# Designing a minibinder for a Desulfonatronum nucleotidyltransferase domain protein

The target is a polymerase beta nucleotidyltransferase domain-containing protein from Desulfonatronum, or possibly one domain of it.

Target sequence: MLAEGLAALAERYDVNAVYFFGSRAKEMASRLRGGQALVEHPRSDVDVGVTFRGGAHPDLRGMIRLGMSLEDLLDVDRVDVVDVWRCDPFLAVEIVQGERAYCRDEDQEAETELYVLARAGDLLPFQRERIQRILHPEAGHVAG

Starting binder: SFWDRLDELREEYPGNEMFVRLYDFLKRMREEGKLDHLTSAEAWRDLLEFVIEVIEEGEAAARQ

Backbone model:
Amino acid sequence: MLAEGLAALAERYDVNAVYFFGSRAKEMASRLRGGQALVEHPRSDVDVGVTFRGGAHPDLRGMIRLGMSLEDLLDVDRVDVVDVWRCDPFLAVEIVQGERAYCRDEDQEAETELYVLARAGDLLPFQRERIQRILHPEAGHVAG
Amino acid sequence: SFWDRLDELREEYPGNEMFVRLYDFLKRMREEGKLDHLTSAEAWRDLLEFVIEVIEEGEAAARQ
């Protein structure tokens, strides 16, 4: 079944967790549970975030093969695969707050998700201060 | 260049579905700037070698 295929693919590529995010996330999550999903964005990429076991990360060819394997498994035209540890910190938040489709080691992934959220939270004051300076040049910044 | 050779291979293997998918994937990555960090000749050679491997897989699959 689709869930078994996802687990086998995750084992092959040393993936710890798989997330669906973006516009088709709920569609893909419903299909994984055996449901019929309303297809609202049939031409959009399916956005997939992944985390890996240990400190290993696939090179470019590995990520491409993973993406093409996901296209075959999900029977969709295009999958865009993102490595949660190697993307923009705020995108990483969007990913881990999406639909978690698979997880091998839930304790490891809980630690990962907490770190992702904490890092983004630490960066938010600097981003807000910069925006406030742009909007209110005389005011300076938001107090820390 | 890598891109010139890739286009030549696309014309040589128009029915290789695996390669056509990879070709489209790489063109999109280029357009999105996701390949801008590949600066060494070795990196581009390794990518071409990967393309050739995918072409061979697609050709082998067609014979089965």

None of these binders has been made or assayed, so every structure and every effect on binding is a prediction.

## 1. F50R and E53L

What happens when the binder's third helix takes F50R and E53L? The pair is expected to reduce affinity, so the starting design remains the current lead. F50 lies against the target's R61, I64 and R65, while E53 forms a salt bridge with R61. The variant cannot be placed reliably, but adding a positive charge and removing a negative one beside two arginines plausibly causes repulsion.

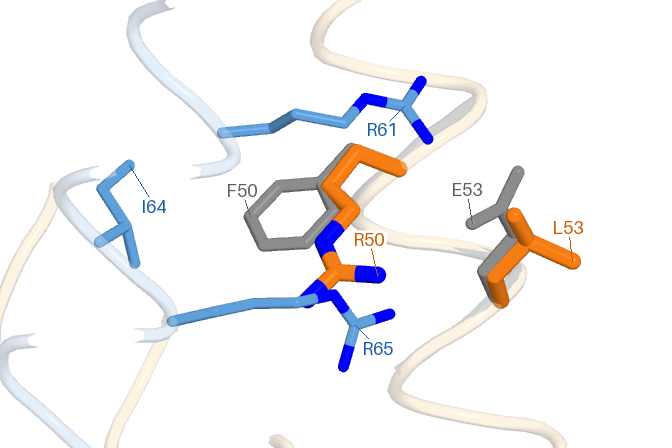
F50R and E53L overlaid on the earlier pose near R61, I64 and R65, with old side chains gray, new ones orange and target residues blue. Here and below, any dashes link polar atoms that lie close in one sampled model; the text follows the consensus of the predictions, so the two can differ.

## 2. R21Q and E57Y

How about R21Q in helix 2 with E57Y in helix 3? This variant is expected to be a weaker binder and is set aside. R21 pairs with the target's E71 and D72, and E57 with its R65. Neutral replacements cannot form those salt bridges, though the new pose is uncertain and neither swap can be singled out.

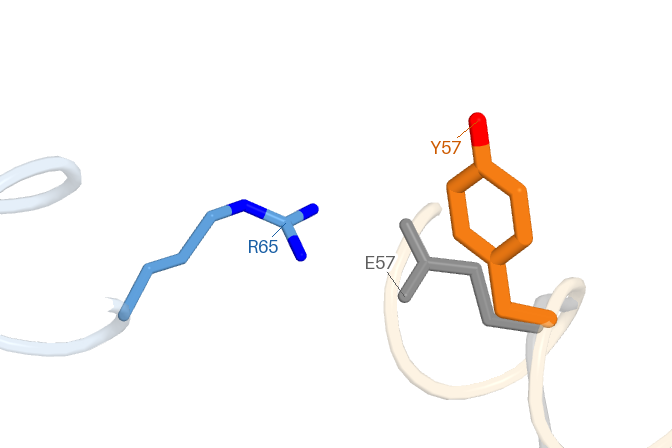
E57Y overlaid on the earlier pose, with the target's R65.

## 3. D24L

Does D24L, in helix 2, make a difference? It is predicted to be harmful and is dropped. D24 only grazes the target's R78, and the variant has no dependable pose. Losing a negative charge near that arginine may matter, but the contacts offer little explanation.

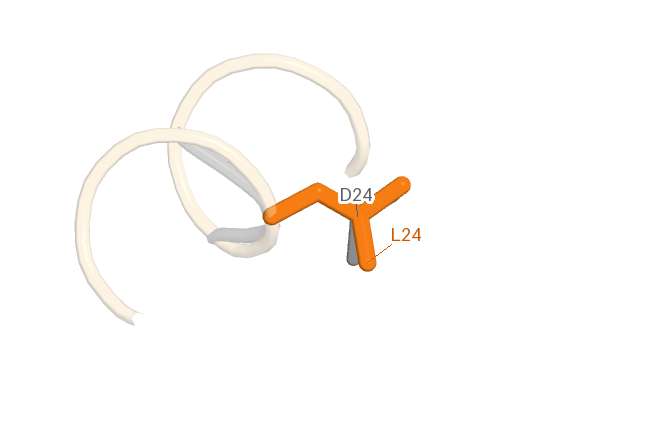
D24L overlaid on the earlier pose, with no target residue near enough to show.

## 4. F25R and R63A

What do F25R in helix 2 and R63A in helix 3 do together? They are expected to enhance affinity greatly, and both enter the current lead.

F25 rests on the target's I64 alone. R25 keeps that contact, reaches G67 and R78, forms a salt bridge with E71 and hydrogen-bonds to the backbone of V79. Arginine's long stem can pack while its tip makes polar bonds, apparently outweighing the like charge of R78. Position 63 has no lasting target contact either way, so F25R is the likelier cause, though it is not tested alone.

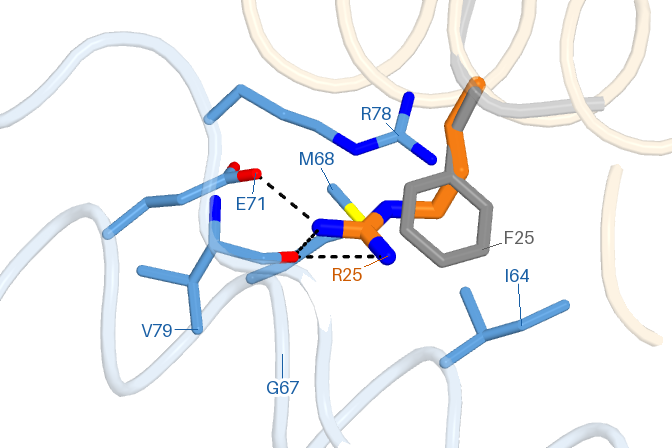
F25R among the target's I64, G67, M68, E71, R78 and V79.

## 5. R25D

What if the same position turns acidic with R25D? The result is expected to be a much weaker binder, so R25 stays. No trustworthy pose emerges. Aspartate is probably too short to reach the target's V79 backbone, and it would repel E71, which arginine attracts.

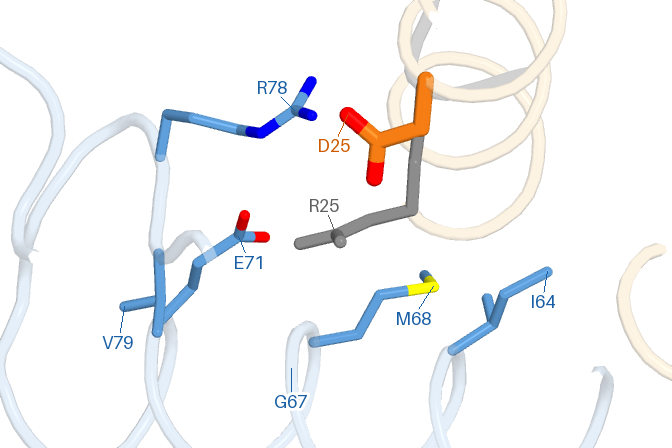
R25D overlaid on the earlier pose, with the target's I64, G67, M68, E71, R78 and V79.

## 6. E32Q

Can a swap as modest as E32Q, in helix 2, matter? It is predicted to be helpful and joins the current lead.

E32 merely brushes the target's R78, whereas Q32 hydrogen-bonds to its D80. The binder's R28 also gains salt bridges to E71 and D80, while its K34 loses one to D80 and its E53 loses one to R65. Trading an acid for an amide probably makes the acidic D80 easier to approach.

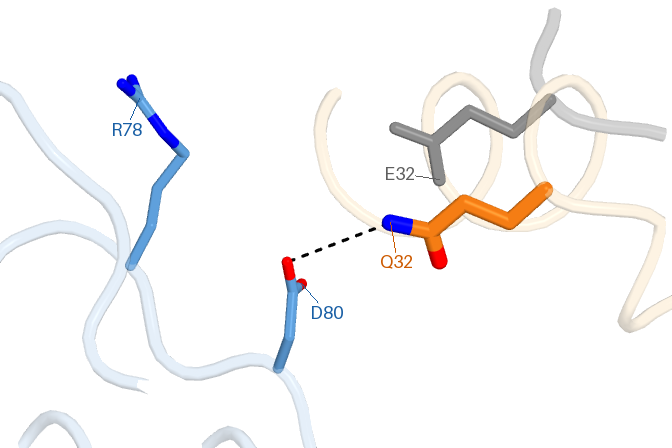
E32Q with the target's R78 and D80.

## 7. L38P and L47A

How does the binder fare with L38P in the loop and L47A in helix 3? A large reduction in affinity is expected, and both leucines stay. Each sits against the target's L60. The variant's placement is unclear, but alanine offers less hydrophobic surface and proline constrains the backbone, so either could disrupt that cluster.

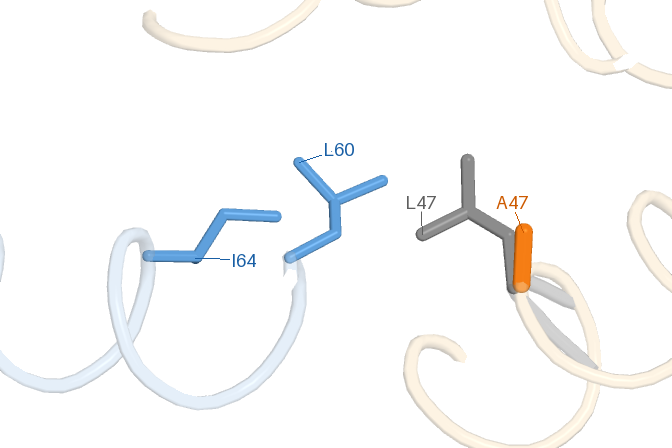
L47A overlaid on the earlier pose, with the target's L60 and I64.

## 8. R28G and F50Y

What follows from R28G in helix 2 plus F50Y in helix 3? The combination is predicted to be very harmful and is discarded. R28 lies along the target's R78 and pairs with E71 and D80; glycine keeps none of this and tends to loosen helices. Y50 retains phenylalanine's neighbors, the target's R61, I64 and R65, although the binder's E57 loses its bridge to R65. This round alone cannot divide the cost.

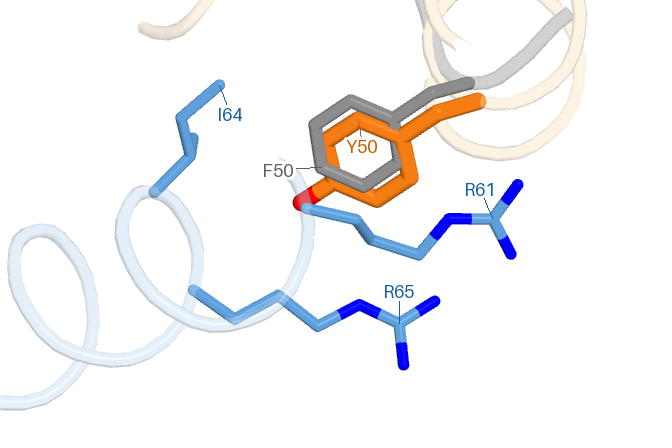
F50Y beside the target's R61, I64 and R65.

## 9. F50G

What does removing a side chain with F50G do? It is expected to reduce affinity, and F50 is retained. Where the ring covers the target's I64 and the stems of R61 and R65, glycine scarcely reaches R61. A new salt bridge from the binder's D46 to R61 apparently cannot repay the lost packing.

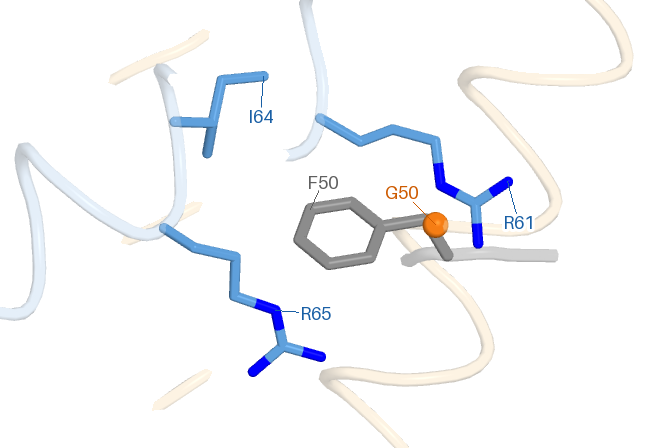
F50G with the target's R61, I64 and R65.

## 10. L47Y

And a larger side chain in helix 3, L47Y? This design is expected to be a far weaker binder, so the current lead stands.

Y47 adds the target's R61 to leucine's contact with L60. The binder's M29 also reaches L60, and its E53 pairs with R65. But the loop residues L35 and L38 both leave L60, and Q32 loses its hydrogen bond to the target's D80. The bulky ring seems to crowd out its own neighbors.

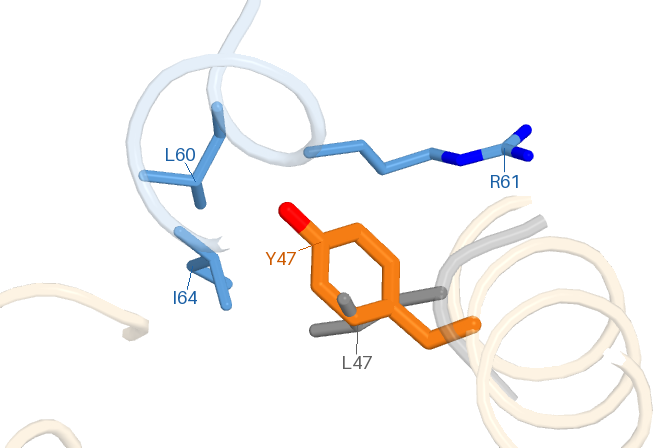
L47Y with the target's L60, R61 and I64.

## 11. F50Y

What does F50Y do on its own? It is predicted to be harmful and is not kept. Both rings lie on the target's R61, I64 and R65, so the contacts do not explain the loss; perhaps the hydroxyl is awkward to bury. The predicted loss is larger in round 8, from the same lead, which suggests that R28G adds a cost of its own.

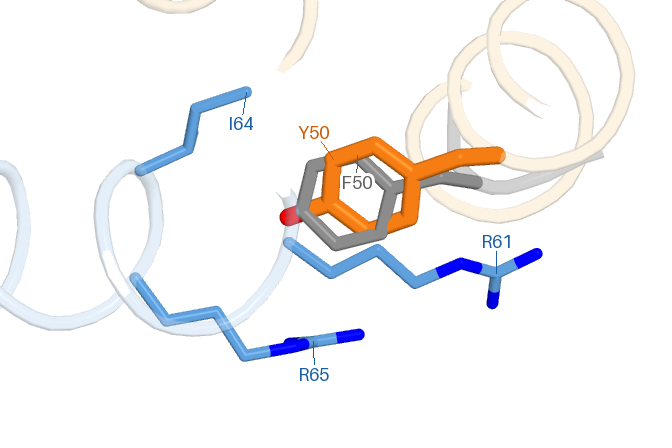
F50Y against the target's R61, I64 and R65.

## 12. D46E

Does lengthening an acid in helix 3, D46E, change anything? The swap is predicted to be harmless, with no clear benefit, so D46 remains. Both side chains carry the same charge and only skim the target's R61.

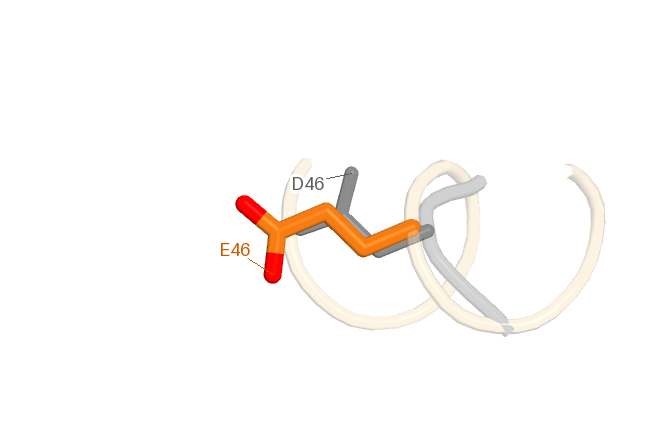
D46E, with no target residue within drawing range.

## 13. M18L and R28W

What comes of M18L and R28W, both in helix 2? Together they are expected to enhance affinity, and the variant becomes the current lead.

Position 18 stays at the fringe of the target's M68. W28 gives up arginine's salt bridges to E71 and D80 and lays its ring on R78 and D80, removing a like charge beside R78. The binder's K34 regains its bridge to D80, while Q32 loses its hydrogen bond there. The binder's R25 shifts toward R78, losing its I64 contact and a hydrogen bond to the G67 backbone. A broad, neutral ring plausibly suits this mixed-charge strand surface, though M18L may contribute.

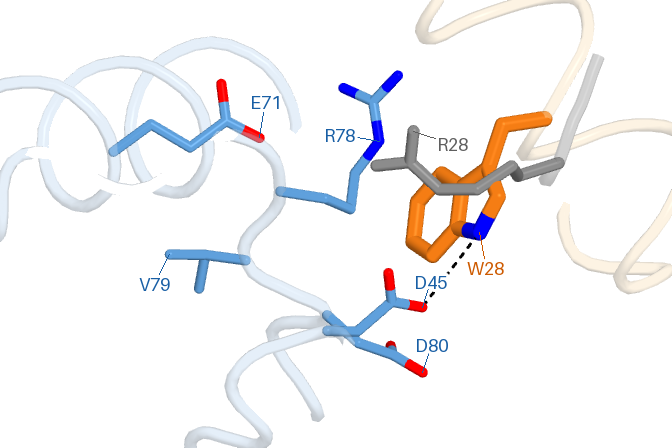
R28W with the target's D45, E71, R78, V79 and D80.

## 14. L38Q and E57Y

Where do L38Q in the loop and E57Y in helix 3 take the design? Affinity is expected to stay about the same, and neither is adopted. Q38 still leans on the target's L60, presumably through its carbon stem. Y57 loses the salt bridge to R65, but the binder's D46 and E49 now pair with the target's R61, which may compensate.

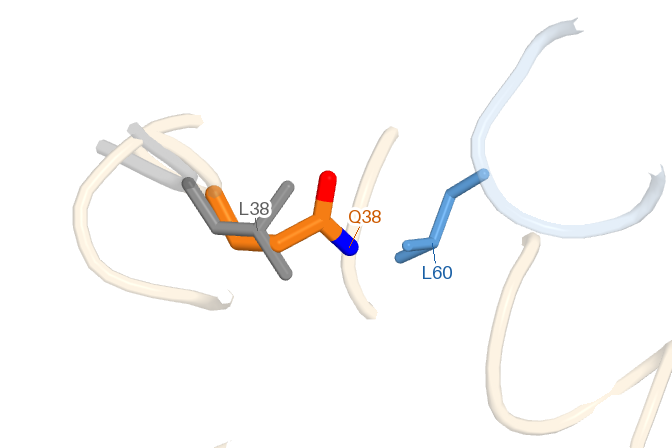
L38Q beside the target's L60.

## 15. L38G and E57R

And L38G with E57R, at those same positions? This version is expected to be a weaker binder and is left behind. G38 no longer holds the target's L60, and R57 puts a positive charge next to its R65. Either could be responsible. New bridges from the binder's D46 to R61 and E53 to R65 seem insufficient, and D46 also nears the target's like-charged D59.

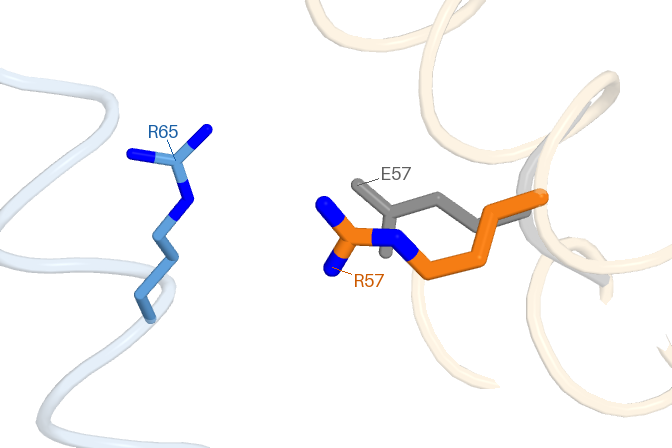
E57R beside the target's R65.

## 16. R21Q

How does R21Q behave alone? It is expected to reduce affinity sharply, so R21 stays.

Glutamine still packs on the target's M68 and bonds to its backbone, but the salt bridges to E71 and D72 become neutral hydrogen bonds. The binder's R25 also slips off R78 and its L47 off L60, while D24 gains a backbone hydrogen bond with R78. With the same partners still in reach of position 21, the charge appears to be what counts.

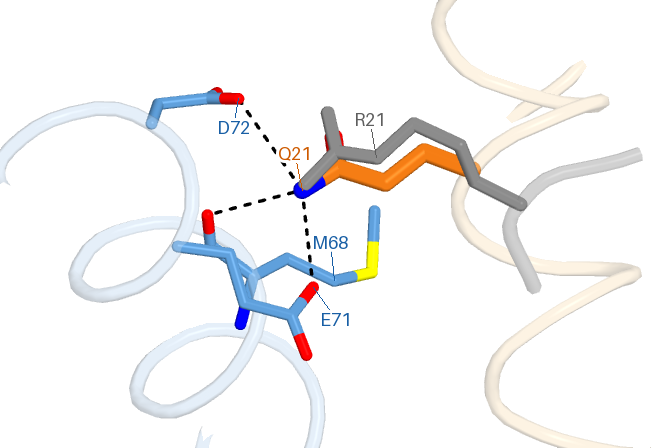
R21Q with the target's M68, E71 and D72.

## 17. L47D and F50L

What about L47D and F50L in helix 3? They are predicted to be strongly harmful, and the current lead is unchanged. D47 hardly meets the target's L60, and the binder's L38 loses that contact too. L50 covers the target's R61 and I64 but not R65, which now pairs with the binder's E53. A charge beside a hydrophobic patch and a smaller packing surface could both contribute.

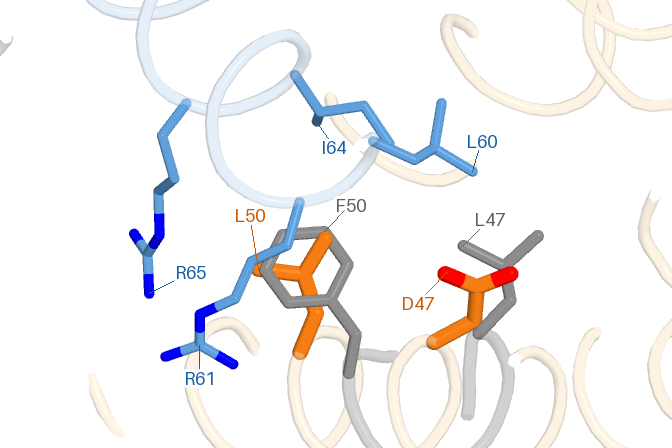
F50L and L47D with the target's L60, R61, I64 and R65.

## 18. D46E

What does D46E do now that the binder carries L18 and W28? It is predicted to be neutral and is not carried forward. Aspartate's faint contact with the target's R61 disappears with glutamate, which suggests that little depends on it.

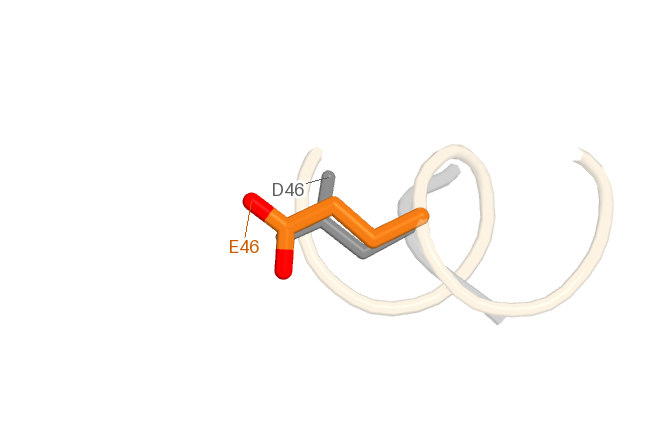
D46E, with no target residue close enough to appear.

## What this target wants

The best design comes from round 13 and carries M18L, F25R, R28W, E32Q and R63A. It is expected to be a much stronger binder than the start, and its interface is modelled with confidence.

Final binder: SFWDRLDELREEYPGNELFVRLYDRLKWMREQGKLDHLTSAEAWRDLLEFVIEVIEEGEAAAAQ

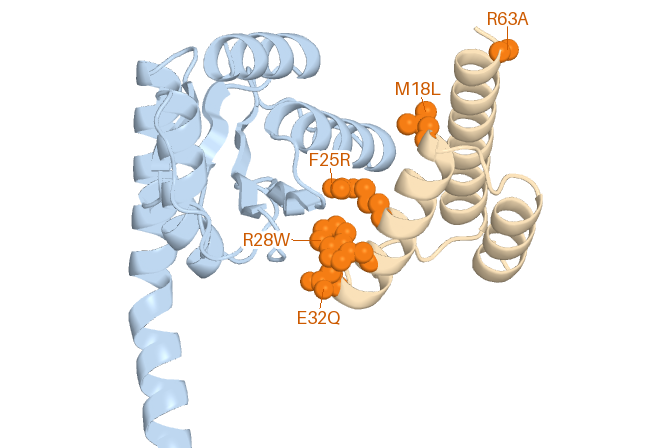
The final complex, with the target pale blue, the binder pale orange and side chains that differ from the start as orange spheres.

On helix 2, the predictions favor long, positive side chains at 21 and 25. R21 pairs with the target's E71 and D72, while R25 links E71 to the V79 backbone. They also favor a large side chain at 28, with tryptophan covering the target's R78 and D80, and a neutral amide over an acid at 32.

The hydrophobic contacts come from the binder's L22 on the target's M68, M29 on I64, and L35, L38 and L47 around L60. Leucine is favored at 47 and phenylalanine at 50, over the target's R61, I64 and R65. The binder's K34, E53 and E57 add salt bridges to D80, R61 and R65, though the last appears dispensable, and position 46 accepts either acid.

The predictions argue against neutralizing R21, putting leucine at 24 or an acid at 25, crowding position 47, and replacing F50 with glycine or even tyrosine. Less certainly, because these swaps come in pairs, they disfavor thinning the cluster around the target's L60, placing a charge in it, or facing R61 and R65 with more positive charge.